# A nanobody against a Clostridium GntR family regulator

The target is a GntR family transcriptional regulator from Clostridium, possibly a single domain of it.

Target sequence: MLRVDPRSSTPIYKQIEFRIKELILKGALKSGEKLPSVREMAVLLTINPNTISKAYGNLEREGIIETLRGKGTFITANYKGSVDEKKMEYIREVLKTIILEASYSGIDKEEFINIVKQIFSEIRSEKV

Starting nanobody, numbered sequentially along the chain: EVQLVESGGGLVQAGGSLRLSCVASGILVRLNIMAWYRQPPGNERDWVATINGDKLLYADSVKGRFTVSRDNAKNTLYLQMNSLEPEDTATYYCWDVSNWIWGQGTLVTVSS

Backbone model:
């Protein structure tokens, strides 16, 4: 769901980046689809356009969106995520940290795996 | 599955009024950011109005003439269009911005 929480410790522009990536992963926002302009998105979400501009800039640097001069901003056609060794190592280290935190809090392996399954279901737009 | 079904479009004379409806299923209109867009013949879709909680926002070209509202009991979004002009001729779309889901659209034709 594309929403922002101004009271979150996560900066608003990062929340926007995350929500757009989530919409892409769900298939709601498709490859080659045109995004609202920075100004339009700022109106839709009722936030400062500089915040949208920062989020779009970061997404473009990651290759997730692209701006075609005179035509607008689009989800990159044929986007495919690639995982190199450095990215895999980063993912593993973050995951180890999360698993240690969960274990210390009394969440066992089965509970943790169920949480992961639930998160995948939420991202894939499972019907309520 | 989320579905948005627009209705209420048609032919109207300049200066007239129309009320568009967007009936939603699979979501609650009151919980989502909802918008109206329009696509004039041969042109790109243009933003018309947004309802986000208590905030109502309008494009300059429709301020004072159009009003967006919702009926939570009927789970329906409305666009009241008054003082219609030929330039308002377009297919009007309801959009669930939160879930990125569009309706099929309803055609409004304003004759001079």

All structures and binding effects here are computed, and would take experiments to confirm.

## Step 1: Ala35Ile and Asn52Gln

With Ala35Ile and Asn52Gln together, predicted binding suffers. In the starting binder, Ala35 of CDR1 just grazes the target's Leu44, and Asn52 of CDR2 hydrogen-bonds to the target's Thr46. The variant has no reliable placement on the target. Isoleucine may crowd the site, or glutamine may overreach the hydrogen bond, but the two effects cannot be separated.

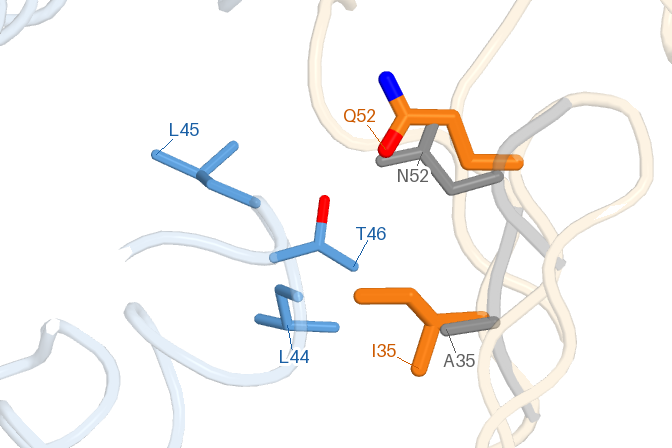
Asn52Gln and Ala35Ile, laid onto the earlier design's pose near target Leu44, Leu45 and Thr46, with old side chains gray, new ones orange and target residues blue. These views use one predicted model apiece and draw its polar contacts as dashes; the description keeps to bonds found in a majority of the models.

## Step 2: Trp100Phe

Let's talk about Trp100Phe, which is predicted to hurt binding. Trp100, in CDR3, nestles among the target's Leu2, Leu23, Ala28, Leu29, Leu35, Pro36 and Met41, and hydrogen-bonds to its Glu33. With phenylalanine, the binder's position becomes uncertain. The smaller ring probably underfills this hydrophobic pocket, and it has no NH to donate.

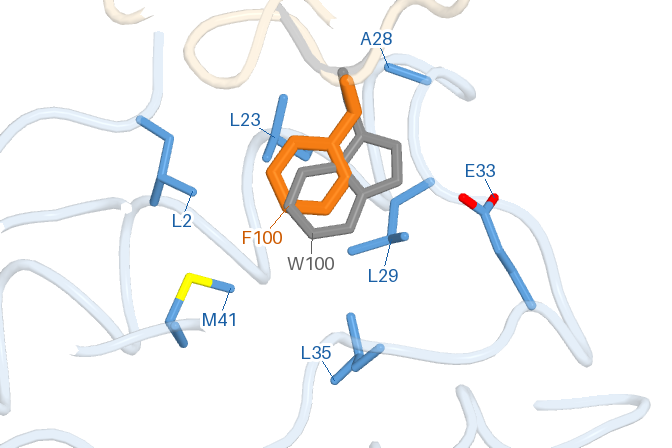
Trp100Phe, laid onto the earlier design's pose among target Leu2, Leu23, Ala28, Leu29, Glu33, Leu35 and Met41.

## Step 3: Ile33Met

The model suggests that Ile33Met hinders recognition of the target. Ile33, in CDR1, rests against the target's Leu45, whereas the methionine variant cannot be placed with confidence. Both residues are hydrophobic, so shape may be what matters, with compact, branched isoleucine fitting better than a long, flexible chain.

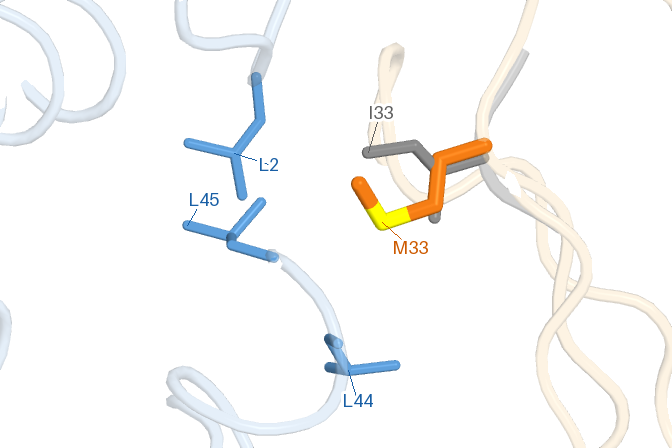
Ile33Met beside target Leu2, Leu44 and Leu45.

## Step 4: Ser98Met

The binder with Ser98Met is predicted to underperform the running best. Ser98, in CDR3, lies against the target's Met1 and makes a backbone-to-backbone hydrogen bond with its Leu2. Methionine leaves no dependable docked arrangement, perhaps because its bulk disturbs this close approach of the two main chains.

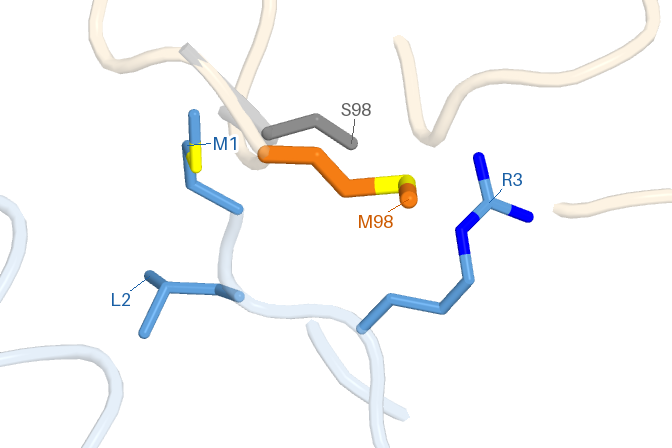
Ser98Met beside target Met1, Leu2 and Arg3.

## Step 5: Ser98Gly

With Ser98Gly, binding is expected to decrease relative to the running best. Glycine could in principle keep the backbone bond to the target's Leu2, yet the complex is again poorly defined. It removes the side chain next to the target's Met1 and may loosen the loop, so smallness alone does not seem sufficient.

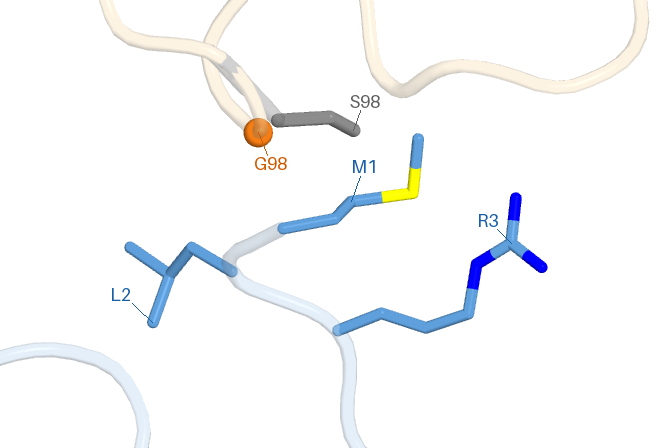
Ser98Gly beside target Met1, Leu2 and Arg3.

## Step 6: Thr50Met and Ser98Met

Following Thr50Met and Ser98Met, the complex is predicted to be less stable. Thr50, in CDR2, sits against the target's Leu44, and Ser98 meets its Met1 and Leu2. No trustworthy pose emerges with the methionines. Ser98Met is already unfavorable alone, so we learn only that Thr50Met does not rescue it.

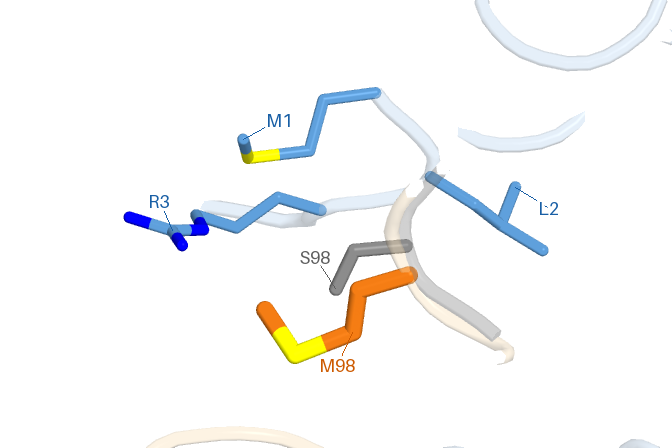
Ser98Met beside target Met1, Leu2 and Arg3.

## Step 7: Leu57His

As for Leu57His, predicted binding improves. This CDR2 position leans on the target's Val43 with either side chain, but the binder's Asn52 now gains a hydrogen bond to the backbone of the target's Leu44. The flat, polar ring may settle the loop more favorably while preserving the packing. His57 is carried forward into the new running best.

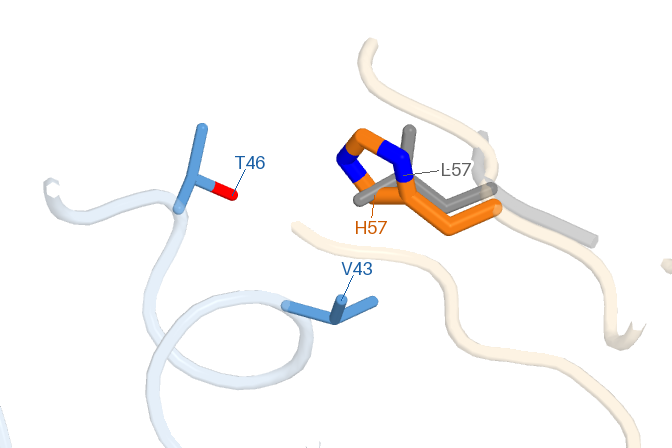
Leu57His beside target Val43 and Thr46.

## Step 8: His57Val

Next consider His57Val, which is expected to hurt binding. Valine still touches the target's Val43, but the bond from the binder's Asn52 to the target's Leu44 backbone disappears. Leucine, valine and histidine all reach Val43, so histidine's advantage probably lies in its shape or polarity. His57 stays.

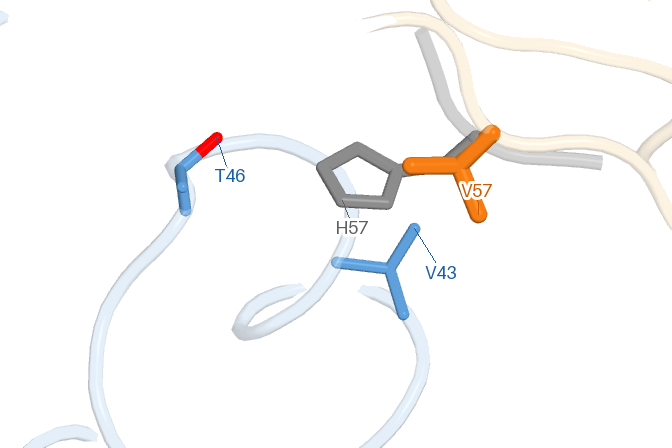
His57Val beside target Val43 and Thr46.

## Step 9: Asn32Phe and Ser98Ala

The model suggests that Asn32Phe with Ser98Ala severely hinders recognition. Asn32, in CDR1, only brushes the target's Met1 and Arg3, while Ser98 engages its Met1 and Leu2. The variant has no well-defined binding mode. A bulky ring and a lost hydroxyl could each upset the fit at the target's N-terminus, and neither can be singled out.

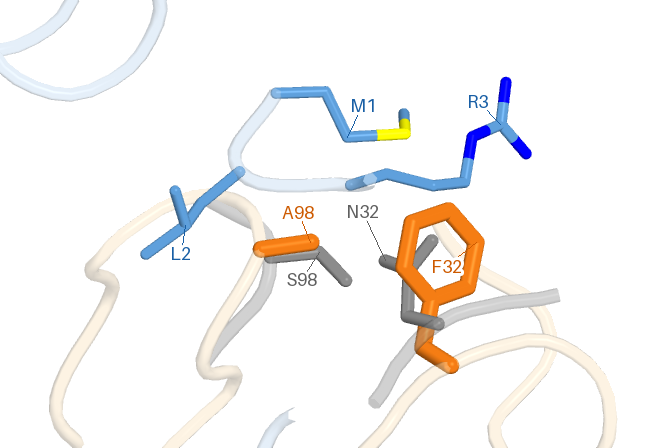
Ser98Ala and Asn32Phe beside target Met1, Leu2 and Arg3.

## Step 10: Asn52Ser

The binder with Asn52Ser is expected to fall short of the running best. Asn52 hydrogen-bonds to both Thr46 and the Leu44 backbone of the target, and with serine the docking is uncertain. Serine is polar too, but probably too short to bridge these partners as the amide does.

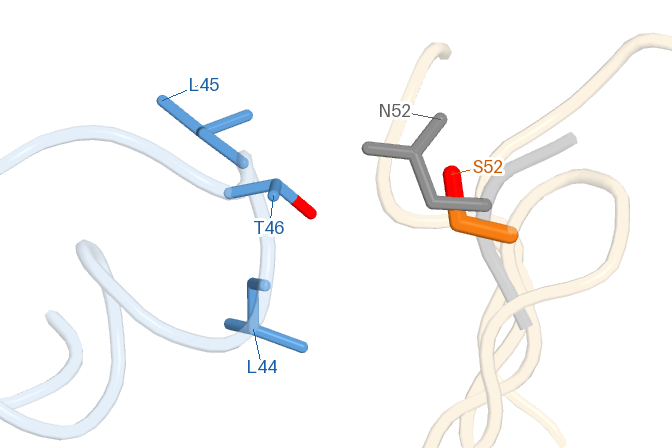
Asn52Ser beside target Leu44, Leu45 and Thr46.

## Step 11: Asn32Val

With Asn32Val, binding is expected to stay about level with the running best. Asparagine skims the target's Met1 and Arg3, and valine skims only Met1, as suits a peripheral position. The bond from the binder's Asn52 to the target's Leu44 backbone is lost at no evident cost, which cautions against making it the whole explanation for His57. Asn32 is retained.

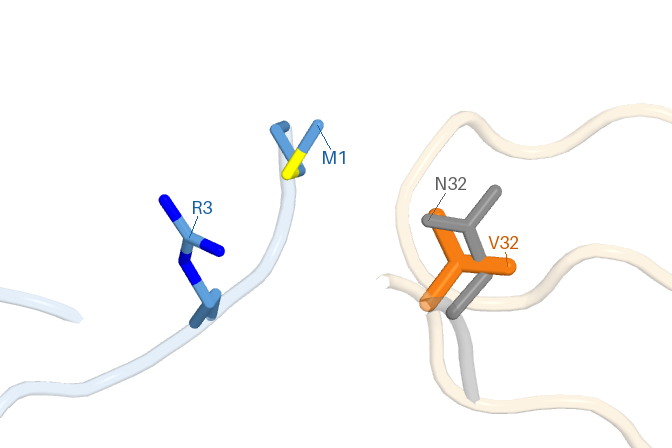
Asn32Val beside target Met1 and Arg3.

## Step 12: Lys55Arg and His57Leu

Following Lys55Arg and His57Leu, the modelled complex is less stable. Lys55, in CDR2, lies against the target's Thr46, and His57 against its Val43. The variant cannot be reliably positioned. Returning to leucine gives up the gain of step 7, and since the starting binder docks with Leu57, arginine may add a problem of its own.

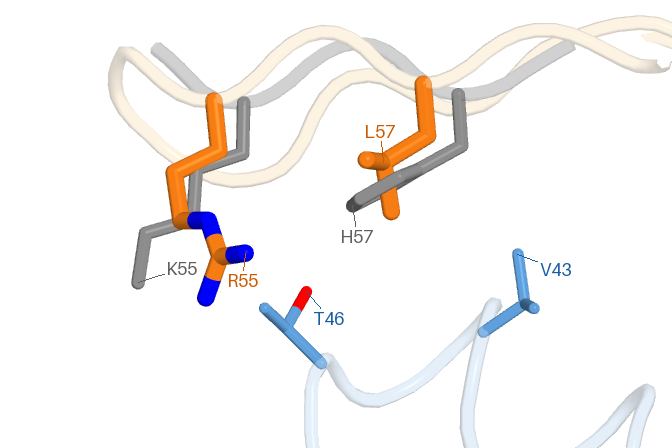
His57Leu and Lys55Arg beside target Val43 and Thr46.

## Step 13: Leu31Asn

Turning to Leu31Asn, predicted binding improves. In the running best, Leu31 of CDR1 hardly reaches the target's Arg3, whereas Asn31 hydrogen-bonds to it through the backbone. Leucine makes such a bond in the starting design, so it does not require asparagine. The polar residue may simply suit this edge of the interface, or the loop's conformation, better. Asn31 is carried forward.

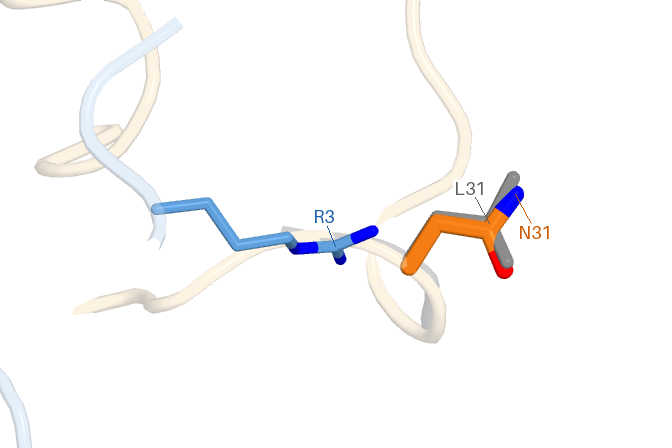
Leu31Asn beside target Arg3.

## Step 14: Thr50Ser and Lys55Tyr

Now take Thr50Ser with Lys55Tyr, a pair predicted to help binding. Thr50 presses on the target's Leu44, while serine only grazes Val43 and Leu44. Lys55 by now has little contact with the target's Thr46, and tyrosine packs against it. The binder's Asn52 also shifts its hydrogen bond from the target's Leu44 backbone to that of Leu45.

A broad ring plausibly covers Thr46 better than a flexible, charged chain, and serine may give the loop room to adjust. Neither is tested alone, so the credit goes to the pair, and both are carried forward.

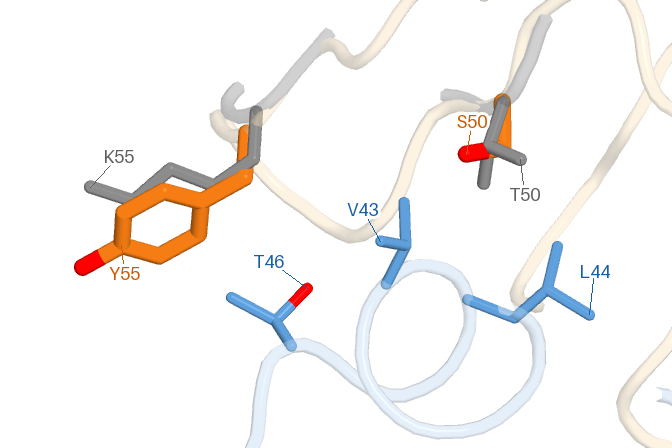
Thr50Ser and Lys55Tyr beside target Val43, Leu44 and Thr46.

## Step 15: Ile33Leu and Val97Glu

The model suggests that Ile33Leu with Val97Glu greatly weakens recognition. Ile33 and Val97, the latter in CDR3, cover the target's Leu45 and Leu44 respectively, and the variant finds no convincing pose. Burying a carboxylate against leucine would be costly, but the altered branching at position 33 may contribute too.

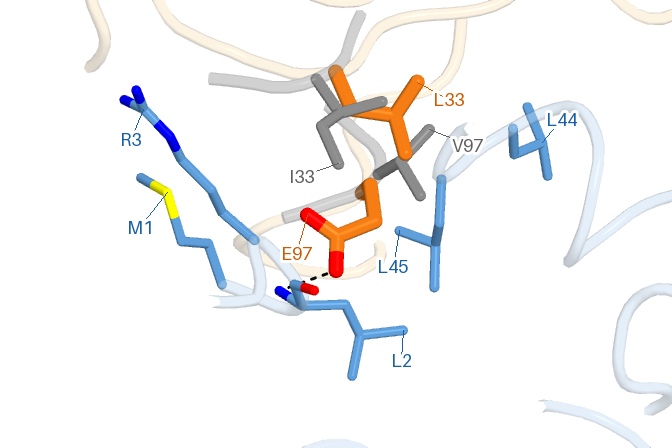
Val97Glu and Ile33Leu beside target Met1, Leu2, Arg3, Leu44 and Leu45.

## Step 16: Ile33Pro

The binder with Ile33Pro is predicted to underperform the running best. Isoleucine's packing against the target's Leu45 gives way to glancing contacts with Leu44 and Leu45. Proline has less reach and constrains the backbone. Together with the methionine result, this suggests a site that is particular about hydrophobic shape.

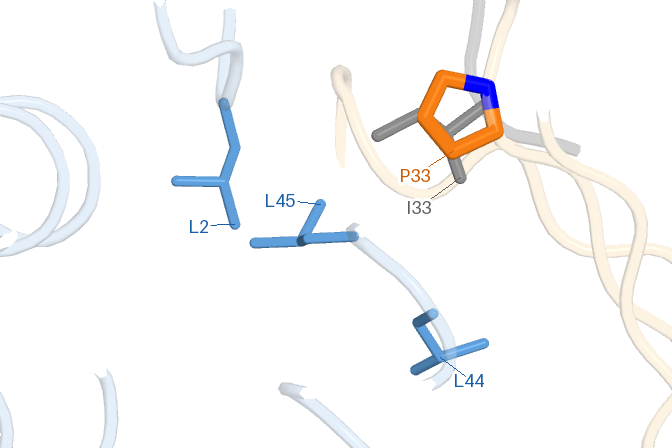
Ile33Pro beside target Leu2, Leu44 and Leu45.

## Step 17: Ser98Lys

With Ser98Lys, binding is expected to decrease relative to the running best. Ser98 here touches the target's Met1 and, besides the main-chain pairing, hydrogen-bonds to the backbone of its Leu2. Lysine keeps the pairing and lies against Leu2, but loses the Met1 contact and the additional bond. A short hydroxyl side chain seems to provide what the other residues tried here cannot, and Ser98 stays.

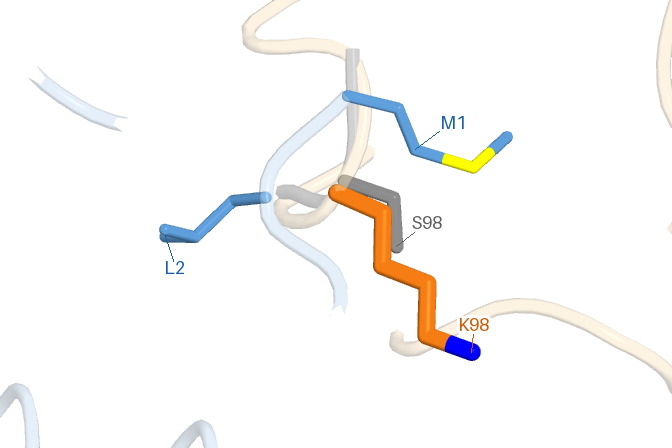
Ser98Lys beside target Met1 and Leu2.

## The resulting design

The best design overall comes from step 14 and carries Leu31Asn, Thr50Ser, Lys55Tyr and Leu57His. It is predicted to bind far better than the starting nanobody, with a confidently modelled interface.

Final sequence: EVQLVESGGGLVQAGGSLRLSCVASGILVRNNIMAWYRQPPGNERDWVASINGDYLHYADSVKGRFTVSRDNAKNTLYLQMNSLEPEDTATYYCWDVSNWIWGQGTLVTVSS

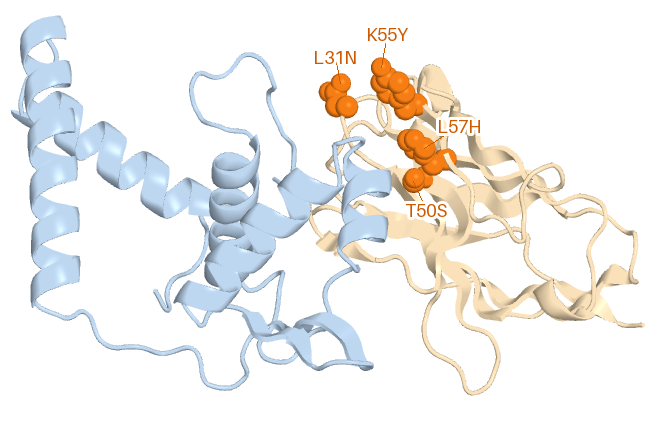
The final complex, with the target pale blue, the binder pale orange and the side chains that differ from the start as orange spheres.

## What this target wants from a binder

The predictions favor keeping CDR3 intact. Trp100 fills the target's hydrophobic pocket and hydrogen-bonds to its Glu33, and even phenylalanine is a poorer fit. Small, polar Ser98 pairs with the target's N-terminal backbone, while Trp95 covers its Pro36 and Leu44.

Along the target's Val43 to Thr46, they favor well-fitted hydrophobic residues alongside precise hydrogen bonding. The binder's Ile33 and Val97 meet the leucines, and the Asn52 amide reaches Thr46 and the neighboring backbone. Rings are favored nearby, with His57 on the target's Val43 and Thr46, and Tyr55, tested only together with Ser50, on Thr46.

At the rim, the binder's position 32 tolerates valine, and position 31 favors asparagine, although its bond to the target's Arg3 is not among the final model's main contacts. The framework also contributes, though it is never varied here: Tyr37 hydrogen-bonds to the target's Glu40, Trp47 lies against Glu40 and Val43, and Glu44 forms a salt bridge with Lys34.

The predictions argue against shrinking Trp100, reshaping Ile33, shortening Asn52, or replacing Ser98 with glycine or a long side chain. Less certainly, since the evidence comes from a paired substitution, they disfavor placing a charge against the target's Leu44.